Side-chain preferences of a minibinder against a DUF4440 domain

The site on this DUF4440 domain-containing protein from Planctomycetota poses a problem of mixed chemistry. Its strands present hydrophobic side chains among polar ones, while its loops expose backbone groups that are costly to bury without hydrogen-bond partners. A 64-residue minibinder must accommodate both, using its first and third helices. All structures and binding outcomes described here come from computation, not experiment.

Target sequence: MITADDVMELGLEFWELTSTHAPMESVRSMFITPTILIPSGELMSLETHHAMHRGFRDQSHVWRTMNVQTISEAPQRVLAVGSVDWTASFTNGRPGRIQAVVGETWVIERGSDDRLRWTMYWSNSIDLAEGSAEFDPDT

Starting binder sequence: DEEEFYKQIKRIIEIMILVKKSFGGDPEEIKELEEMLNMDDEELKKKFSPVVKRFLEFLEEKLS

Co-folded model of the target and the binder:
Amino acid sequence: MITADDVMELGLEFWELTSTHAPMESVRSMFITPTILIPSGELMSLETHHAMHRGFRDQSHVWRTMNVQTISEAPQRVLAVGSVDWTASFTNGRPGRIQAVVGETWVIERGSDDRLRWTMYWSNSIDLAEGSAEFDPDT
Amino acid sequence: DEEEFYKQIKRIIEIMILVKKSFGGDPEEIKELEEMLNMDDEELKKKFSPVVKRFLEFLEEKLS
């Protein structure tokens, strides 16, 4: 059984790796489909996503909500829909700090090795708080 | 690798089909997604993002 706590832990593990700029192989091993959907519905490679995050520092991710439902047509998978508070500063000298609520829509699978991996990872919305630095998730 | 990227798009479409079937999606919309699995890469790229956004609308309706 894949629980909301399992999903939230998986998310926090991934975000720790991206925030610390871990080797690409470390983050790739967490994905069956090594891609990330952005709010526009465009697909970004995991490599591009990881490279983009090298532009951020002092990142924080705090879960707000997480709802997990089984997918009857694929019982080893769950649909996870949640939201997370994301904050980050920039590495390139740009002032300010991103402050956002990110909507996450994921499909996660438990493999035969008992490890959880993403088959679909979608940051479906990024809503900037008042006072946030500008950030365009659709470029 | 561009060939691999389009394979990943089709894997996402397969996931959307499974989710729609599991949560009572419209059979005509499921058929549209199934047809997308056989599109060439250029046509698929044009149609993919709009379909993903409609998928979000579906989820918001079914999981409210």
């Amino acid at each position: 059984m894949i629980t909301a706590d399992d999903v939230m832990e998986l998310g926090l593990e991934f975000w720790e790796l991206t925030s610390t700029h871990a080797p690409m192989e470390s983050v790739r091993s967490m994905f069956i489909t090594p891609t990330i959907l952005i709010p526009s519905g465009e697909l970004m490679s995991l490599e591009t996503h990881h490279a983009m995050h090298r532009g951020f520092r002092d990142q924080s991710h705090v879960w707000r909500t997480m709802n997990v439902q089984t997918i009857s047509e694929a019982p080893q998978r769950v649909l996870a829909v949640g939201s997370v508070d994301w904050t980050a500063s920039f590495t390139n000298g740009r002032p300010g700090r991103i402050q956002a609520v990110v909507g996450e829509t994921w499909v996660i699978e438990r493999g035969s090795d008992d490890r959880l991996r993403w088959t679909m990872y979608w940051s479906n919305s990024i809503d900037l708080a008042e006072g946030s630095a500008e950030f365009d998730p659709d470029t | 690798d561009e060939e691999e990227f389009y394979k990943q798009i089709k894997r996402i479409i397969e996931i959307m089909i499974l989710v729609k079937k599991s949560f009572g999606g419209d059979p005509e919309e499921i058929k549209e997604l199934e047809e997308m699995l056989n599109m060439d890469d250029e046509e698929l790229k044009k149609k993919f993002s709009p379909v993903v956004k409609r998928f979000l609308e579906f989820l918001e309706e079914k999981l409210s």

Each step mutates the running best, initially the starting design, and is compared with it. Mutated residues belong to the binder; the partners they touch belong to the target.

1. Ser22Pro and Phe23Thr alter neighbours in helix 1. Ser22 touches the target's Ile71 and hydrogen-bonds to Ser72 and the Glu73 backbone, while Phe23 rests against Gln69 and Leu79. Predicted affinity falls sharply, and the binder cannot be placed reliably. Proline lacks the hydroxyl and strains helices, and threonine covers less surface than phenylalanine; either could be responsible.

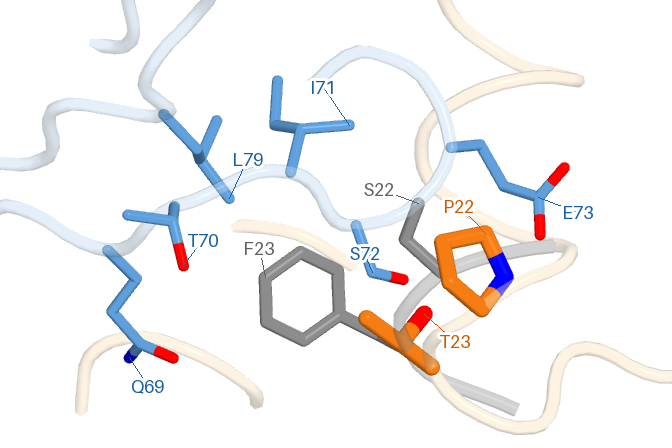
Ser22Pro and Phe23Thr overlaid on the earlier pose near target Gln69, Ile71, Ser72, Glu73 and Leu79, with old side chains gray, new ones orange and target residues blue. Dashes in these pictures mark polar contacts in a single prediction; a bond that most other predictions lack is treated as absent in the text.

2. Leu18Thr, Lys53Arg and Phe55Trp span both helices. Leu18 grazes the target's Ile71, Glu73, Ala74 and Arg77, Lys53 meets Ser40, and Phe55 brushes Met120 and Trp122. The variant is a much poorer predicted binder. Thr18 contacts Glu73, Arg53 adds a bond to the Pro39 backbone, and Trp55 engages both its partners more closely. However, binder Ser22 loses its bond to the Ser72 side chain, which may offset these gains.

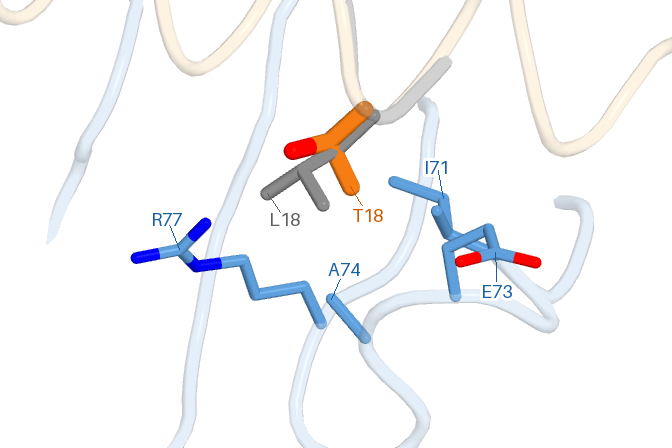
Leu18Thr beside target Ile71, Glu73, Ala74 and Arg77.

3. Leu18Ser and Ser22Glu replace the loosely engaged leucine and the hydrogen-bonding serine facing the target's Ile71–Ala74 loop. Predicted binding is greatly reduced. Ser18 only skims Ile71; Glu22 keeps that contact but forms none of the loop hydrogen bonds, and binder Lys21 leaves Glu73. A long acidic side chain probably fits poorly against this acidic loop.

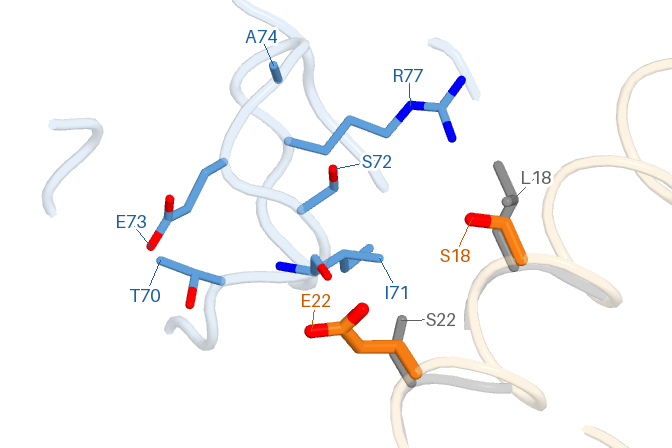
Leu18Ser and Ser22Glu along the target's Thr70–Ala74 segment and Arg77.

4. Phe5Leu, Arg11Asp and Ser49Val come next. Phe5 lies against the target's Leu43, Arg11 lightly touches Ile32 and Thr33, and Ser49 bonds to the Gly41 backbone. Predicted binding is essentially unchanged. Leu5 retains Leu43, Asp11 remains peripheral, and Val49 trades the hydrogen bond for contact with Glu42, suggesting that this bond is dispensable.

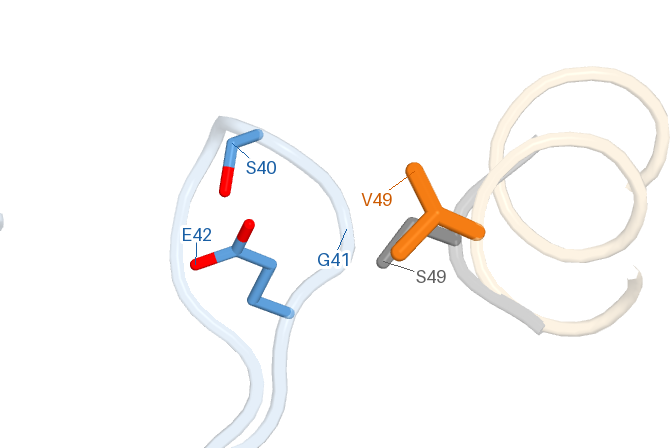
Ser49Val beside target Ser40, Gly41 and Glu42.

5. Ile12Asn and Phe48Leu change two hydrophobic residues, the first touching the target's Thr33 and Met120, the second Leu37. Predicted affinity drops steeply, and no dependable binding arrangement emerges. Both mutations remove nonpolar surface, a plausible cause that cannot be assigned to either alone.

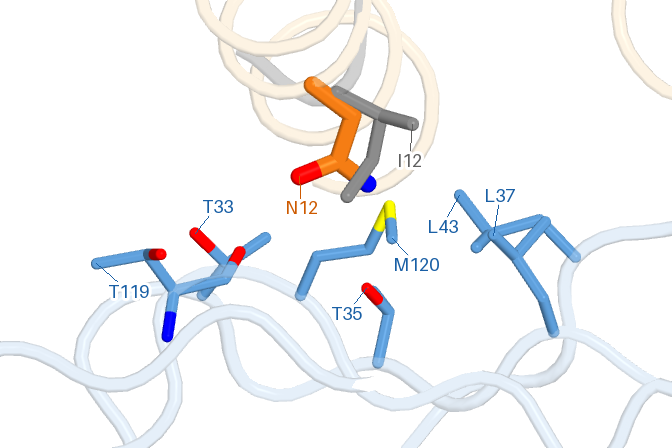
Ile12Asn overlaid on the earlier pose, among target Thr33, Leu37, Leu43 and Met120.

6. Phe5Trp enlarges the ring on the target's Leu43, and Val52Ala shortens a residue touching Leu37, Gly41 and Trp122. Predicted affinity holds about level. Trp5 keeps Leu43, whereas Ala52 reaches only Trp122. Together with step 4, this suggests that position 5 accepts various large hydrophobic side chains.

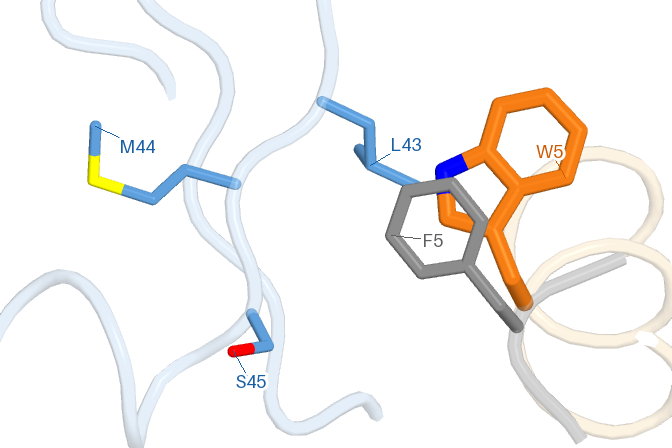
Phe5Trp beside target Leu43, Met44 and Ser45.

7. Ile12Leu rebranches the side chain on the target's Thr33 and Met120, and Val19Leu lengthens one that grazes Ile71, Leu79 and Val107. The variant is predicted to bind far more weakly, and its placement is uncertain. Since both residues stay hydrophobic, shape is the likelier problem.

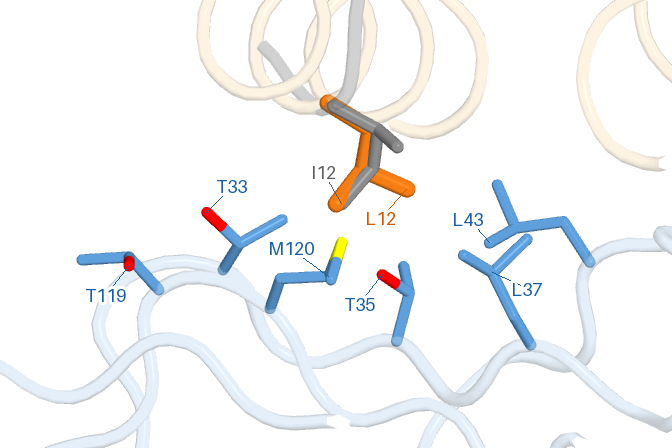
Ile12Leu among target Thr33, Leu37, Leu43 and Met120.

8. Phe5Gly, Ile12His and Phe23His replace residues covering the target's Leu43, Thr33 and Met120, and Gln69 and Leu79, respectively. Predicted binding is heavily reduced. His12 contacts Leu37, Leu43 and Met120, but Gly5 and His23 make only glancing contacts. Lost hydrophobic cover at both ends of helix 1 may explain this.

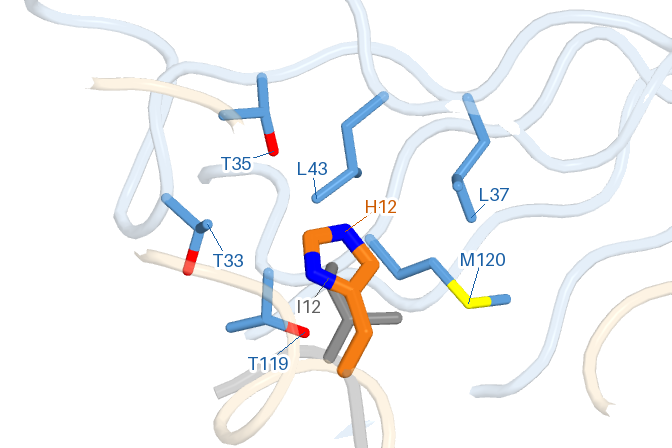
Ile12His with target Thr33, Leu37, Leu43 and Met120.

9. Gln8Thr, Ile15Asn and Leu18Arg run along helix 1. Gln8 touches the target's Thr33 and Thr35, Ile15 sits against Val107, Thr119 and Met120, and Leu18 lies loosely near Arg77. A far poorer predicted binder results. Thr8 keeps its contacts, Asn15 bonds to Arg77 and Thr119 but leaves Met120, and Arg18 bonds to the Glu73 backbone while approaching Arg77. Charge repulsion and lost hydrophobic burial probably outweigh the new bonds.

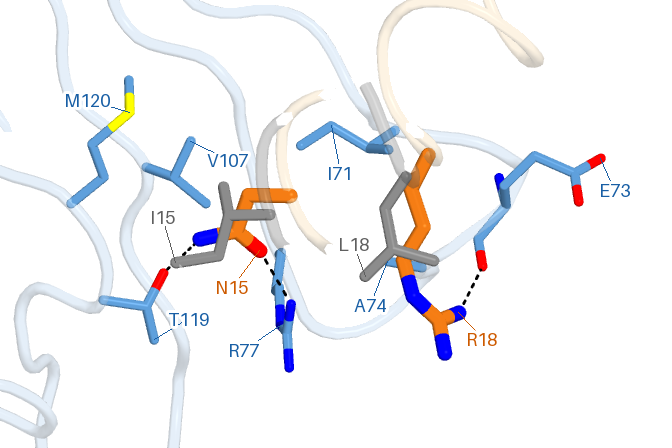
Ile15Asn and Leu18Arg near target Glu73, Arg77, Val107, Thr119 and Met120.

10. Ile12Gln and Leu18Gln place amides where one residue touches the target's Thr33 and Met120 and the other skirts Glu73, Ala74 and Arg77. Predicted affinity rises, and both mutations enter the running best. Gln12 bonds to the Thr119 backbone, while Gln18 bonds to Arg77 and contacts Glu73 and Ala74. Glutamine seems to reach these polar groups without adding charge, although the two contributions are not separated.

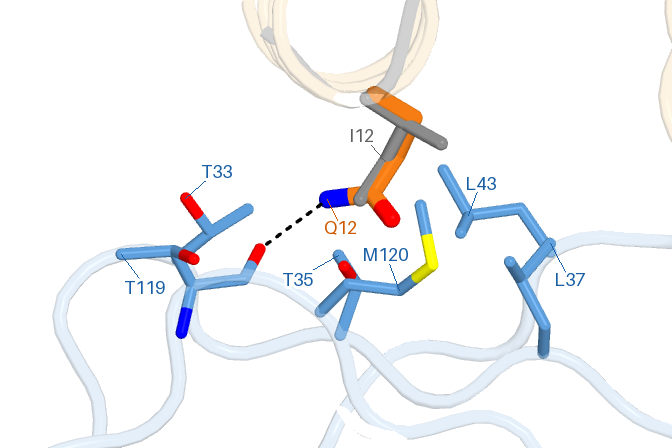
Ile12Gln among target Thr33, Leu43, Thr119 and Met120.

11. Arg54Gln changes a residue with no persistent partner, and Leu56Arg one that lies against the target's Trp122 and Asn124. Predicted binding is about the same, so neither is kept. Gln54 stays out of contact; Arg56 retains Trp122 and bonds to the backbones of Pro39 and Asn124. These bonds may merely repay the cost of stripping water from arginine.

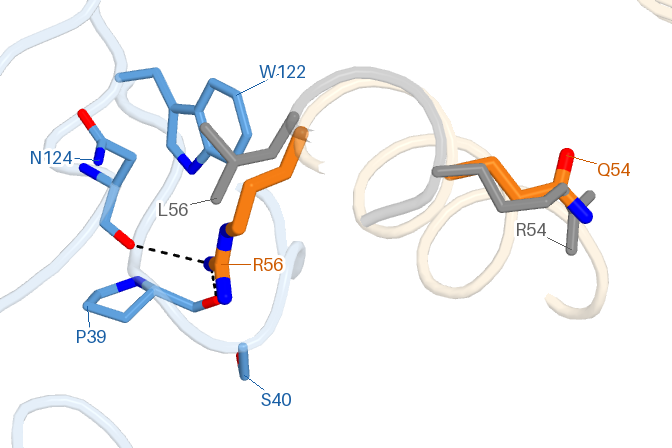
Arg54Gln and Leu56Arg, with target Pro39, Ser40, Trp122 and Asn124.

12. Gln8Pro, Gln12Ser and Leu59Met affect, respectively, the contact with the target's Thr33 and Thr35, the Thr119 backbone bond, and a light touch on Leu79 and Thr105. Predicted affinity falls a long way. Pro8 keeps its partners and Met59 meets Leu79, but Ser12 only brushes Leu37. Serine appears too short for the bond, and proline may distort helix 1.

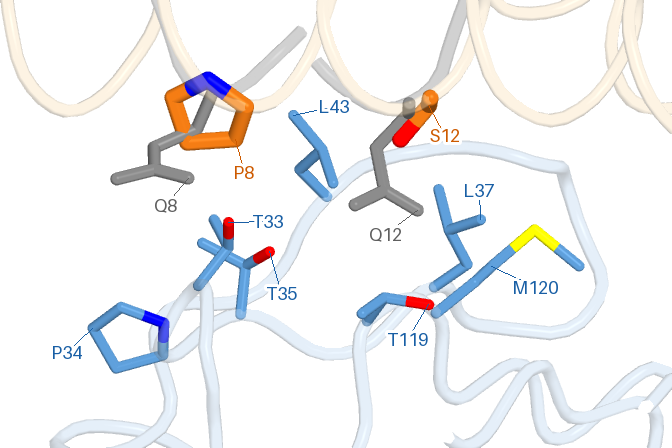
Gln8Pro and Gln12Ser near target Thr33, Thr35, Leu37 and Thr119.

13. Ile9Val, Gln12Glu and Leu59Val follow. Ile9 now only grazes the target's Leu43, Gln12 bonds to Thr119, and Leu59 skims Leu79 and Thr105. This design is predicted to bind more weakly. Val9 and Val59 contact Leu43 and Leu79, respectively, while Glu12 touches Leu43 and bonds to Thr35 instead. Glutamate lacks the amide donor that the Thr119 backbone presumably requires.

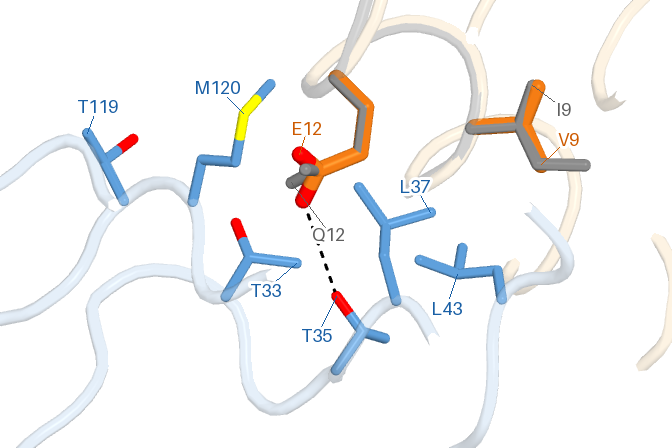
Ile9Val and Gln12Glu near target Thr35, Leu43 and Thr119.

14. Gln8His alters the residue on the target's Thr33 and Thr35, and Ser22Arg the one bonded to Ser72 and Glu73. Predicted binding is markedly reduced. His8 adds Pro34, but Arg22 exchanges the serine's bonds for a link to the Thr70 backbone. Binder Lys21 leaves Glu73, and binder Arg11 pairs with Glu109 while nearing Arg77. As in step 3, a long side chain seems to disrupt the loop fit.

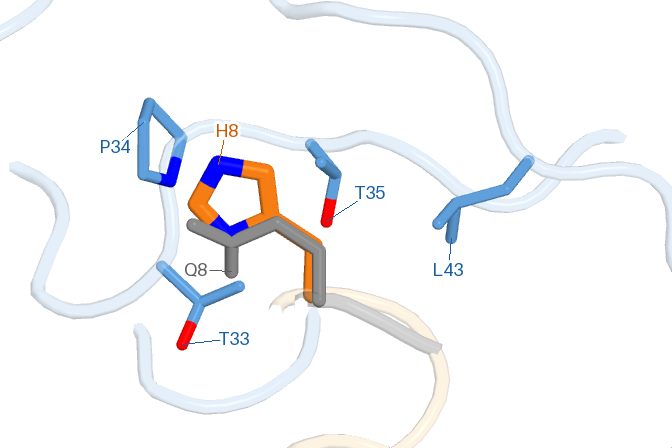
Gln8His beside target Thr33, Pro34 and Thr35.

15. Ile9Leu changes the light contact with the target's Leu43, and Phe23Trp enlarges the ring on Gln69 and Leu79. The outcome is a much poorer predicted binder. Leu9 engages Leu43 and Trp23 keeps both partners, so the contacts do not explain the loss.

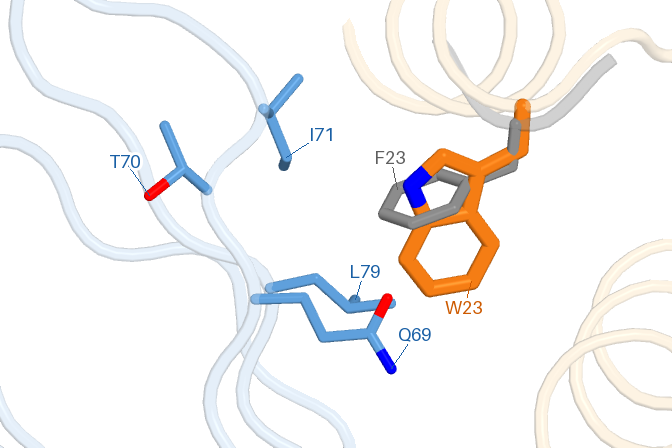
Phe23Trp beside target Gln69, Ile71 and Leu79.

16. Lys45His, Lys53Leu and Leu56Arg all lie in helix 3. Lys45 has no lasting partner, Lys53 touches the target's Ser40, and Leu56 meets Trp122 and Asn124. Predicted binding is improved, and all three join the running best. His45 remains unengaged, Leu53 keeps Ser40, and Arg56 rests on Trp122 while bonding to the Asn124 backbone. Because Arg56 brings no gain in step 11, its context probably matters, perhaps the removal of the neighbouring charge at position 53.

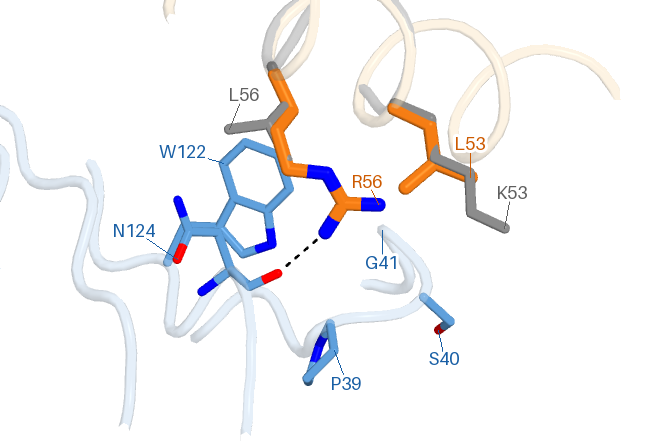
Lys53Leu and Leu56Arg with target Ser40, Trp122 and Asn124.

17. Gln8Ile acts at the contact with the target's Thr33 and Thr35, and Arg56Lys at that with Trp122 and Asn124. Predicted affinity scarcely moves, and the running best stands. Ile8 retains both threonines, and Lys56 preserves the Trp122 contact and Asn124 backbone bond. Either long basic residue appears adequate here.

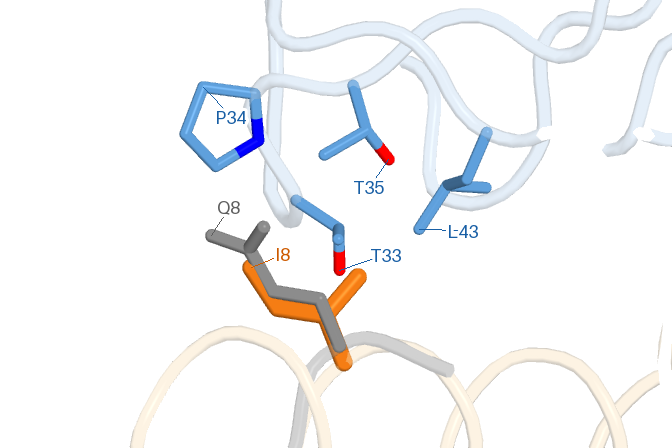
Gln8Ile beside target Thr33, Pro34 and Thr35.

18. Phe5Asn and Phe48Leu remove the rings on the target's Leu43 and Leu37, while Leu59Tyr adds one where leucine skims Leu79 and Thr105. The variant is predicted to bind much more weakly. Tyr59 contacts Val81, Thr105 and Trp122 and bonds to Thr105 and Asn124, but Asn5 disengages and Leu48 leaves Leu37. Uncovering the two target leucines probably costs more than tyrosine returns.

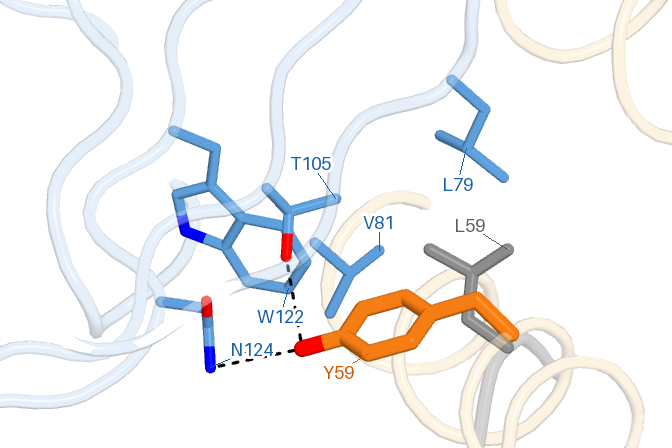
Leu59Tyr among target Val81, Thr105, Trp122 and Asn124.

19. Ile15Met replaces the residue seated on the target's Val107, Thr119 and Met120, and Phe55Tyr adds a hydroxyl to a ring now touching Met120. Predicted affinity falls substantially. Tyr55 keeps Met120, but Met15 contacts Arg77 instead of its former partners, and the binder shifts, loosening its hold on Glu73. Isoleucine's compact, branched shape may help to locate helix 1.

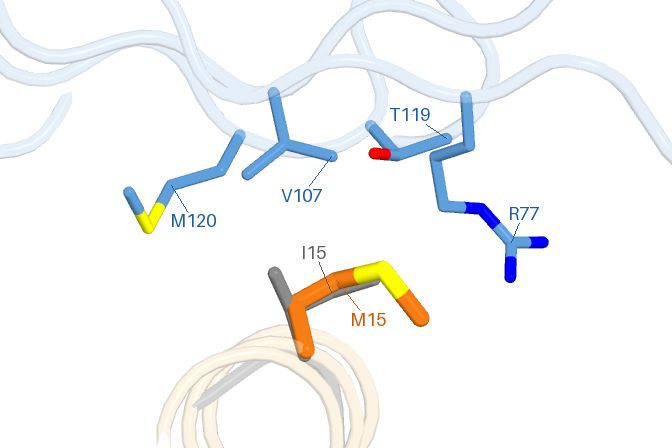
Ile15Met near target Arg77, Val107, Thr119 and Met120.

The best design overall comes from step 16 and carries Ile12Gln, Leu18Gln, Lys45His, Lys53Leu and Leu56Arg. It is a better predicted binder than the starting design, with a confidently modelled interface.

Final binder sequence: DEEEFYKQIKRQIEIMIQVKKSFGGDPEEIKELEEMLNMDDEELHKKFSPVVLRFREFLEEKLS

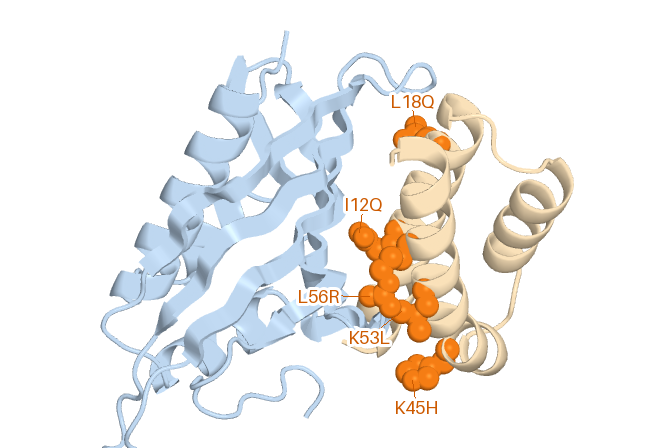
The final complex, with the target pale blue, the binder pale orange and side chains that differ from the start as orange spheres.

Since every step combines mutations, individual preferences remain inferences. The predictions favor a hydrophobic framework on the binder: a large nonpolar residue at position 5 over the target's Leu43, Ile15 against Val107 and Met120, Phe23 over Gln69 and Leu79, and Phe48 on Leu37. Around it they favor polar groups of suitable reach: Gln12 for the Thr119 backbone, Gln18 for Arg77, and the small Ser22 for the Ser72–Glu73 loop. In helix 3, arginine or lysine at position 56, alongside Leu53, suits the target's Trp122 and Asn124. Binder positions 8, 49 and 52 allow some variation.

The predictions argue against proline within helix 1, long charged residues at position 22, positive charge facing the target's Arg77, and new hydrogen bonds obtained at the expense of hydrophobic cover. Even conservative exchanges at binder positions 12, 15 and 23 accompany predicted losses, suggesting that this target selects for shape as well as chemistry.